Student: The target is a HEPN domain-containing protein from Flavobacteriaceae, possibly just one domain of it: MARKYLSQAKKELGKKEAFYIALEKALHNFLKAKLNIETSDISKEKITSLLEDRNIDAATINEFMEVLDDCDFARYTPTTNVMMQQEFDKAKQVITKIDKQL

The starting binder is a nanobody: QVQLQESGGGLVQAGGSLRLSCKASGITDSIEPMTWYRQAPGKERELVALILRGGIIRTVDSVKGRFTISRDNVQNTVYLEMNNLKPEDTAVYYCNAFDELTEDFYWGQGTQVTVSS

Here is the predicted structure of the unmutated complex.
């Protein structure tokens, strides 16, 4: 399940800019597919509210929102290949948790 | 050349407050953002808060509501106002600047914050 959404981000591992662009897109595509919504121009506050309405637990929502924040500010953060791999694994785990709770 | 000097660290009791300052020199138009990091003993350096020229900020969840980043454009100084300090906030706090043009990161030497229980 998570592999379907994260395939492009996995391909871009090691290429910081491309990886985080692909990762952010994967998270938005996951939300669009699972919540049947449009995610363009959607605020993080609105994403949080939508996940809360679906009874996703607060810790899982916070993990998801942290990955989105990491994507937004990736350009400004010193980042290693190990850190990108850890982020990818975190994203895979969090979207799996959300999917199980939906 | 960008140079960063942190100040304002010290020893404080839990529940207390400190205000860290980062004076910057050599700042050019390509420097964006300015960021506070911290490193506790035996742990990796972690982001605390960042600020862009336009005033957009990011503050990590573990300190949200307790720490506030701000900047003084006249003095070229970035501040970290730390309230309701906890022993787990004990760390060396580092100021960081990113040059968008060269993609280089510049670091200060750090200031120690110690929070006693």
């Amino acid at each position: 399940m998570a592999r379907k959404y994260l395939s492009q981000a996995k391909k871009e591992l090691g290429k910081k800019e491309a990886f985080y662009i692909a990762l952010e897109k994967a998270l938005h595509n996951f939300l669009k597919a699972k919540l049947n919504i449009e995610t363009s121009d959607i605020s993080k506050e609105k994403i949080t509210s939508l996940l809360e309405d679906r009874n996703i637990d607060a810790a899982t929502i916070n993990e998801f929102m942290e990955v989105l924040d990491d994507c937004d500010f990736a350009r400004y953060t010193p980042t290693t290949n190990v850190m990108m791999q850890q982020e990818f694994d975190k994203a895979k785990q969090v979207i799996t948790k959300i999917d199980k709770q939906l | 050349q960008v140079q960063l000097q942190e100040s304002g660290g010290g020893l404080v009791q839990a529940g207390g407050s400190l205000r860290l300052s980062c004076k910057a020199s050599g700042i050019t138009d390509s420097i964006e953002p300015m960021t506070w990091y911290r490193q506790a003993p035996g742990k990796e350096r972690e982001l605390v808060a960042l600020i862009l020229r336009g005033g957009i900020i990011r503050t990590v969840d573990s300190v949200k509501g307790r720490f506030t980043i701000s900047r003084d454009n006249v003095q070229n100084t970035v501040y970290l106002e730390m309230n309701n300090l906890k022993p787990e906030d004990t760390a060396v706090y580092y100021c960081n600047a990113f040059d968008e043009l060269t993609e280089d990161f510049y670091w200060g030497q750090g200031t120690q914050v110690t929070v006693s229980s």

Which site are we considering?

Tutor: Target residues K16, N62, E66, D69, D70, F73 and Q86 lie in helices, and R75, Y76, T77 and P78 in a loop. Numbering is sequential along each chain, without an antibody scheme. All structures and binding effects here are computed, and none has been tested experimentally. Each mutant is compared with the reference, the best design so far.

Student: Is P33L, in the binder's CDR1, an upgrade or a downgrade?

Tutor: A predicted downgrade. Leucine is larger and frees the backbone from proline's ring, but neither version settles reliably on the target, so contacts can't explain the result.

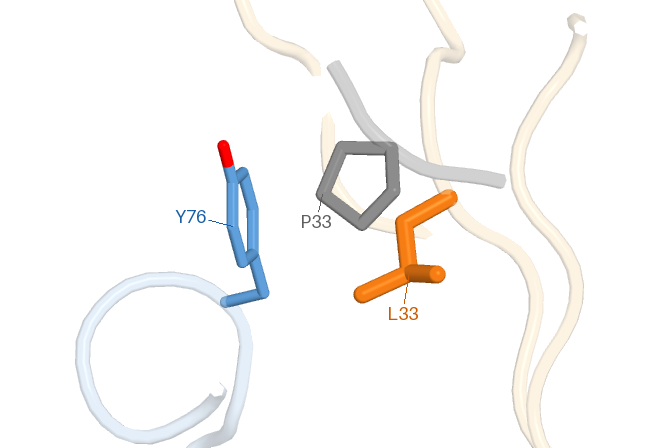
P33L near target Y76, with the old side chain in gray, the new one in orange and target residues in blue. Throughout, dashed lines are the polar contacts of just the one model drawn; a bond that most other predictions lack is treated as absent in the text.

Student: What's the verdict on F105L, in CDR3?

Tutor: Unfavourable, with weaker predicted binding. An aromatic ring gives way to a smaller, branched side chain, though the placement is uncertain with either.

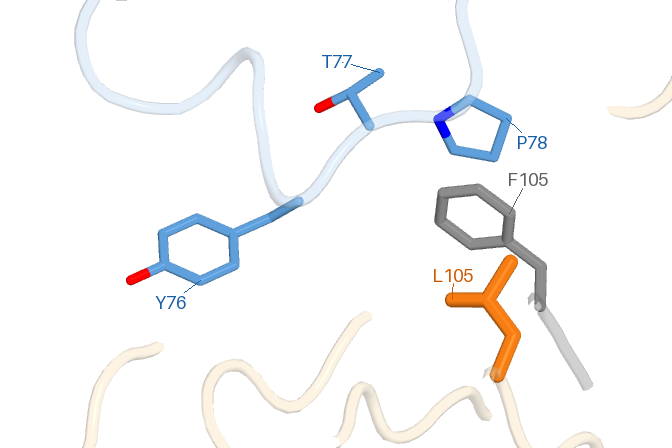
F105L with target Y76, T77 and P78.

Student: What would you anticipate from L50Y, in CDR2?

Tutor: A decline in modelled binding. Tyrosine brings a rigid ring and a hydroxyl, but without a dependable pose I can't say which matters.

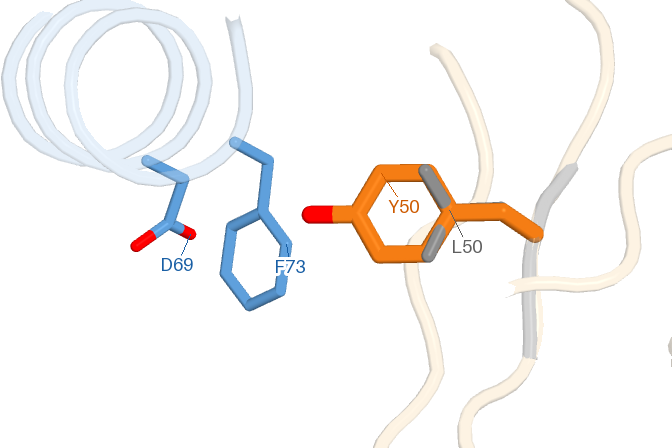
L50Y with target D69 and F73, the old binder laid onto the new pose.

Student: Does F105T leave binding unchanged?

Tutor: No, predicted binding goes down. Threonine is small and polar, offering much less hydrophobic surface than phenylalanine. The docking remains unresolved.

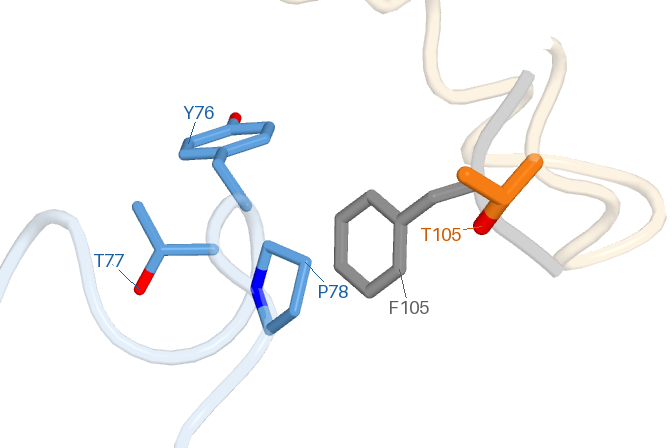
F105T beside target Y76, T77 and P78.

Student: With E103L, in CDR3, is binding tightened or loosened?

Tutor: Loosened, by the look of the prediction. The loop loses a negative charge, but neither model is certain enough to identify a partner for it.

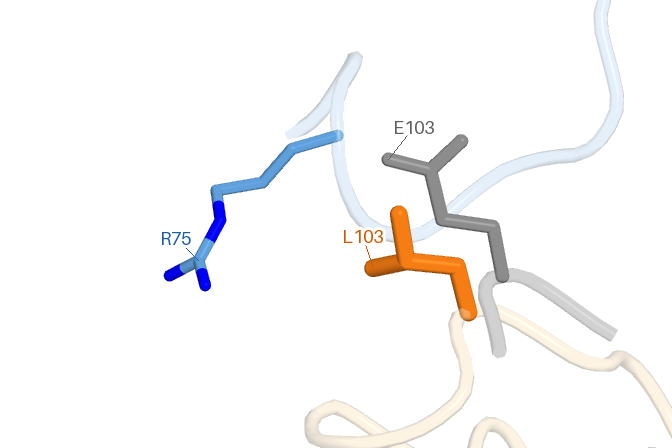
E103L with target R75.

Student: True or false: with T28V, in CDR1, the binder no longer binds as well as the reference.

Tutor: False; it's predicted to bind better, and this mutant becomes the reference. A methyl replaces threonine's hydroxyl, and the binder now has a credible pose. V28 makes no consistent contact with the target, so the benefit may be indirect, perhaps through the shape of CDR1.

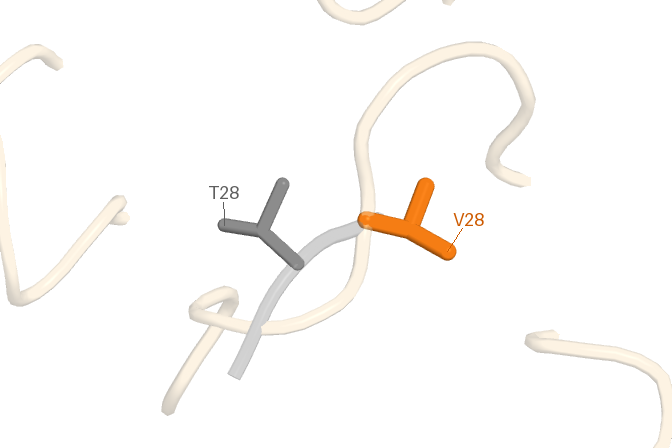
T28V, with the old binder laid onto the new pose and no target residue close enough to draw.

Student: On that background, is F105I an upgrade or a downgrade?

Tutor: A large predicted downgrade. Binder F105 rests against target Y76, T77 and P78, and with isoleucine the pose becomes unreliable. Leucine and threonine also fared worse, which suggests this stretch of loop suits a broad, flat ring.

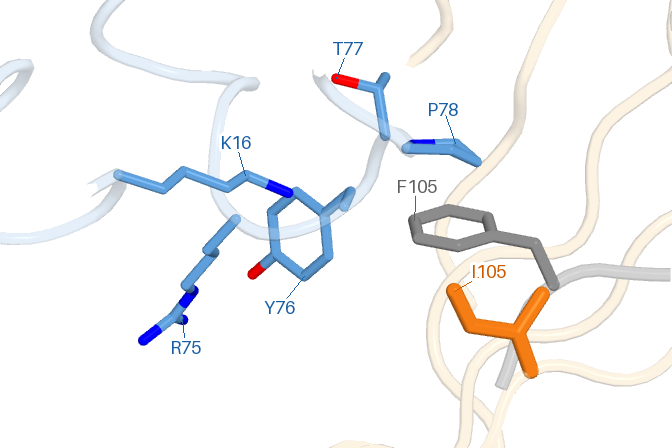
F105I with target K16, R75, Y76, T77 and P78.

Student: What's the verdict on T35A, in CDR1?

Tutor: Neutral; modelled binding is about the same. Neither residue steadily touches the target, so the hydroxyl seems dispensable. The reference keeps T35.

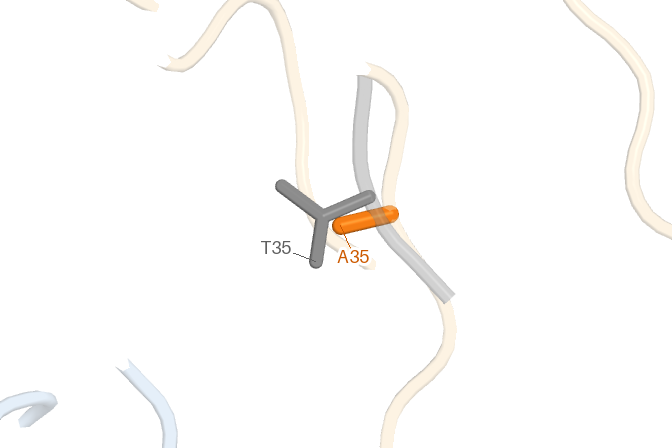
T35A, with no target residue near enough to show.

Student: What would you expect from D104E, in CDR3?

Tutor: Essentially no predicted change. Glutamate carries the same charge on a longer arm, but like aspartate it finds no lasting partner on the target. D104 stays.

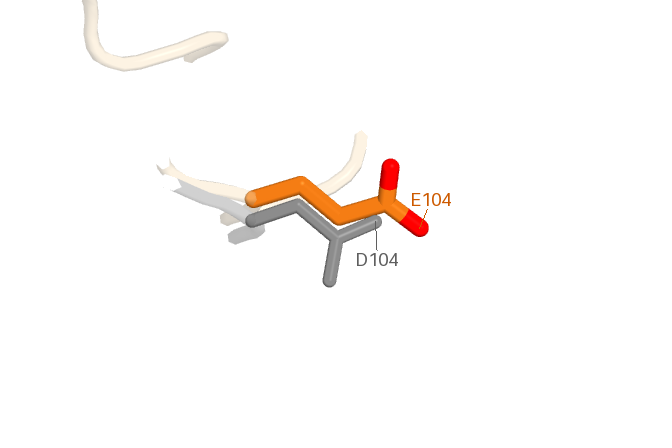
D104E, with no target residue within drawing range.

Student: Does L50M leave binding unchanged?

Tutor: No, predicted binding goes up, and we carry M50 forward. Binder L50 lies against target F73, while methionine reaches both F73 and Y76. Its flexible, unbranched chain probably fits against these rings in a way that leucine and the bulkier tyrosine cannot.

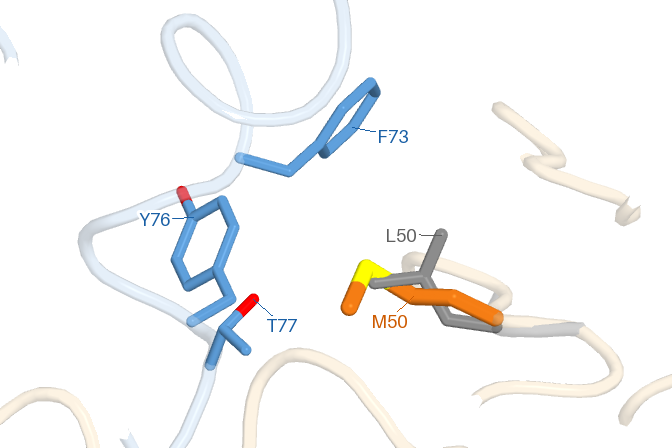
L50M with target F73, Y76 and T77.

Student: With P33I, is binding tightened or loosened?

Tutor: Loosened, in the model. Isoleucine contacts target Y76 as proline does, but binder F98 loses its packing against target R75. The extra bulk may nudge neighbouring parts of the interface out of place.

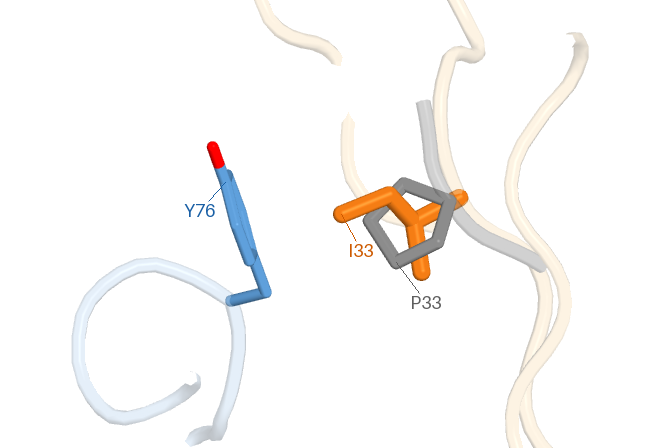
P33I beside target Y76.

Student: True or false: with R58Y, in CDR2, the binder no longer binds as well as the reference.

Tutor: True, predicted binding is far weaker. Binder R58 lies along target D69, D70 and F73 and forms a salt bridge with D70. With tyrosine, no trustworthy pose remains. An uncharged ring is presumably a poor substitute against this acidic helix.

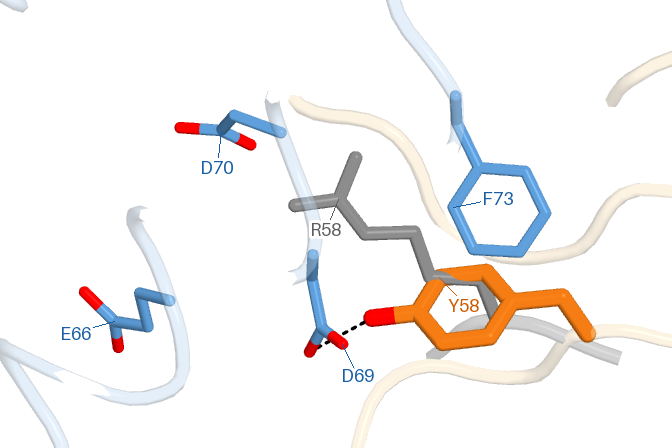
R58Y with target E66, D69, D70 and F73.

Student: Is L52T, also in CDR2, an upgrade or a downgrade?

Tutor: A downgrade, as computed. Leucine only grazes target F73 and Y76, but the shorter, polar threonine loses even that, and the salt bridge from binder E100 to target R75 disappears too. A light hydrophobic contact may help position the rest.

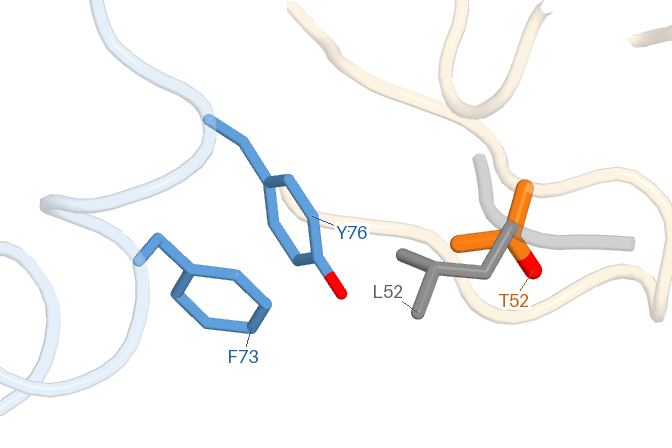
L52T with target F73 and Y76.

Student: What's the verdict on I56V, further along CDR2?

Tutor: Neutral, with predicted binding about level. Isoleucine brushes target F73, and valine, a carbon shorter, has no steady contact. That touch apparently adds little. The reference retains I56.

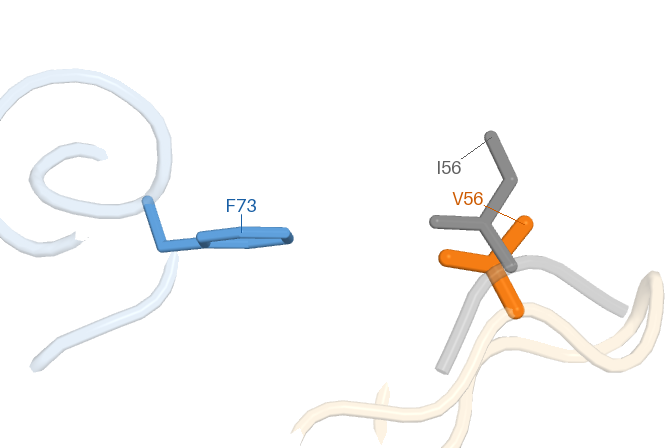
I56V near target F73.

Student: What would you anticipate from P33L now, with V28 and M50 present?

Tutor: A steep decline in predicted binding. Proline sits against target Y76, whereas leucine leaves the binder without a convincing pose. Together with the isoleucine result, this suggests there is little room here.

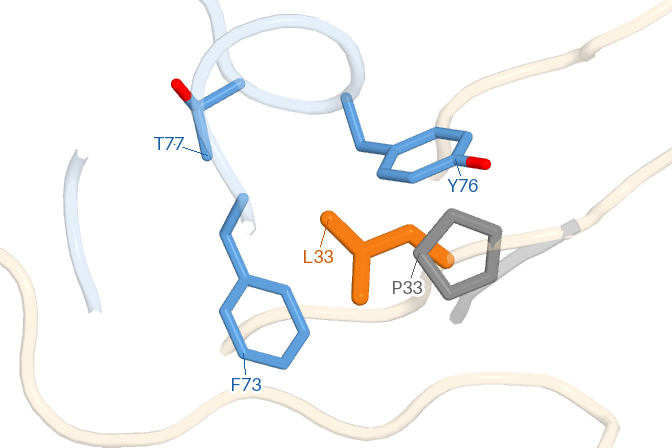
P33L with target F73, Y76 and T77.

Student: Does E103P leave binding unchanged?

Tutor: No, modelled binding goes down. Binder E103 forms a salt bridge with target R75, which proline cannot, and binder F98 also loses contact with R75. Proline may distort CDR3, but leucine was unfavourable too, so the missing charge is a plausible common cause.

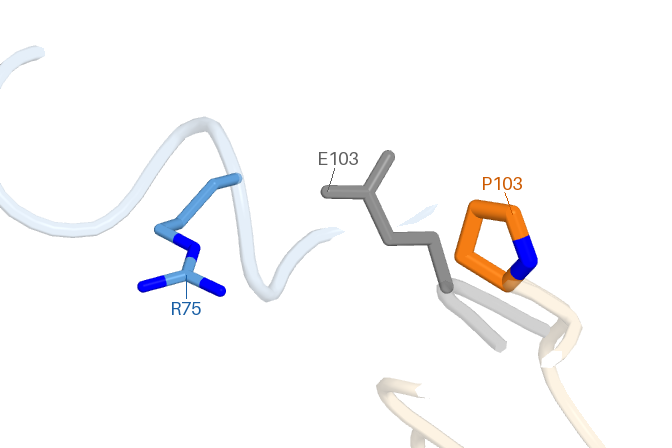
E103P beside target R75.

Student: With N96G, at the base of CDR3, is binding tightened or loosened?

Tutor: Greatly loosened, going by the prediction. Asparagine only skims target P78, yet with glycine the pose is no longer dependable. So slight a contact hardly explains that; glycine's flexibility may unsettle CDR3.

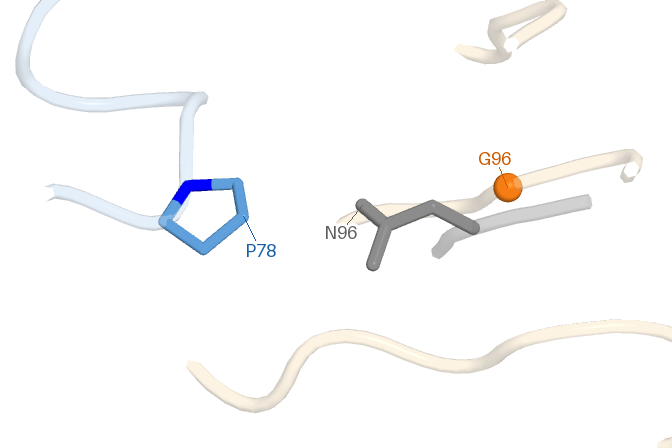
N96G with target P78.

Student: True or false: with E32V, in CDR1, the binder no longer binds as well as the reference.

Tutor: False; it's expected to bind about as well. Both residues lightly touch target Y76, so the charge seems unimportant. Binder E100 gains packing against target R75 and a hydrogen bond to Y76, without a net benefit. E32 stays.

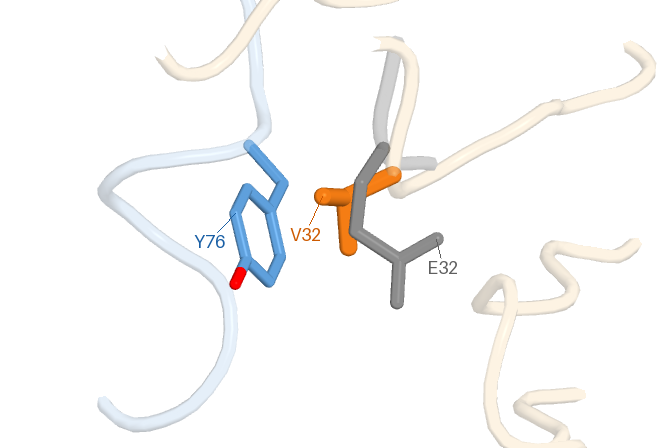
E32V near target Y76.

Student: Is P33A an upgrade or a downgrade?

Tutor: A large predicted upgrade, making it the reference. Alanine keeps proline's contact with target Y76, and binder E32 now lies more fully against that ring. Since leucine and isoleucine both hurt, a smaller side chain probably lets CDR1 settle closer. Releasing proline's backbone constraint may also help.

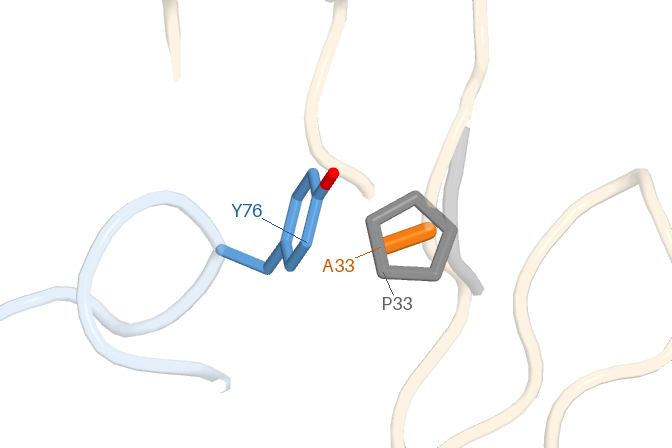
P33A with target Y76.

Student: Which design is best overall?

Tutor: The one combining T28V, L50M and P33A. It has a confidently modelled interface and is predicted to bind far better than the start: QVQLQESGGGLVQAGGSLRLSCKASGIVDSIEAMTWYRQAPGKERELVAMILRGGIIRTVDSVKGRFTISRDNVQNTVYLEMNNLKPEDTAVYYCNAFDELTEDFYWGQGTQVTVSS

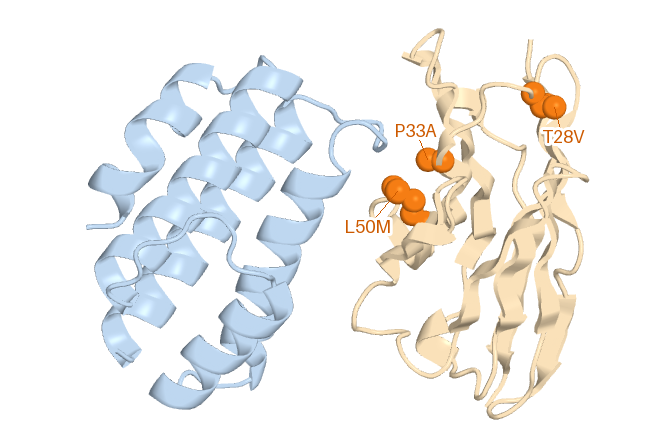
The final complex, with the target in pale blue, the binder in pale orange and side chains that differ from the start as orange spheres.

Student: So what does this target want from a binder?

Tutor: The predictions favor close hydrophobic packing around its F73 and Y76, flanked by complementary charges. Binder E32, A33, M50, L52, F98 and F105 surround target Y76, while M50, I56 and R58 meet F73. A small side chain is preferred at binder position 33, flexible methionine at 50, leucine over threonine at 52, and an aromatic ring at 105, which also covers target T77 and P78.

For charge, they favor binder R58 against target D70 and binder E103 against target R75. That arginine also meets binder F98 and forms a backbone hydrogen bond with E100. From the framework, D61 hydrogen-bonds to target N62 and W107 rests on target P78, though neither was varied.

Binder V28 and N96 appear to help indirectly, while positions 32, 35, 56 and 104 tolerate the replacements tried. The models argue against bulk at 33, tyrosine at 50, glycine at 96, losing the ring at 105, and removing the charge at 58 or 103.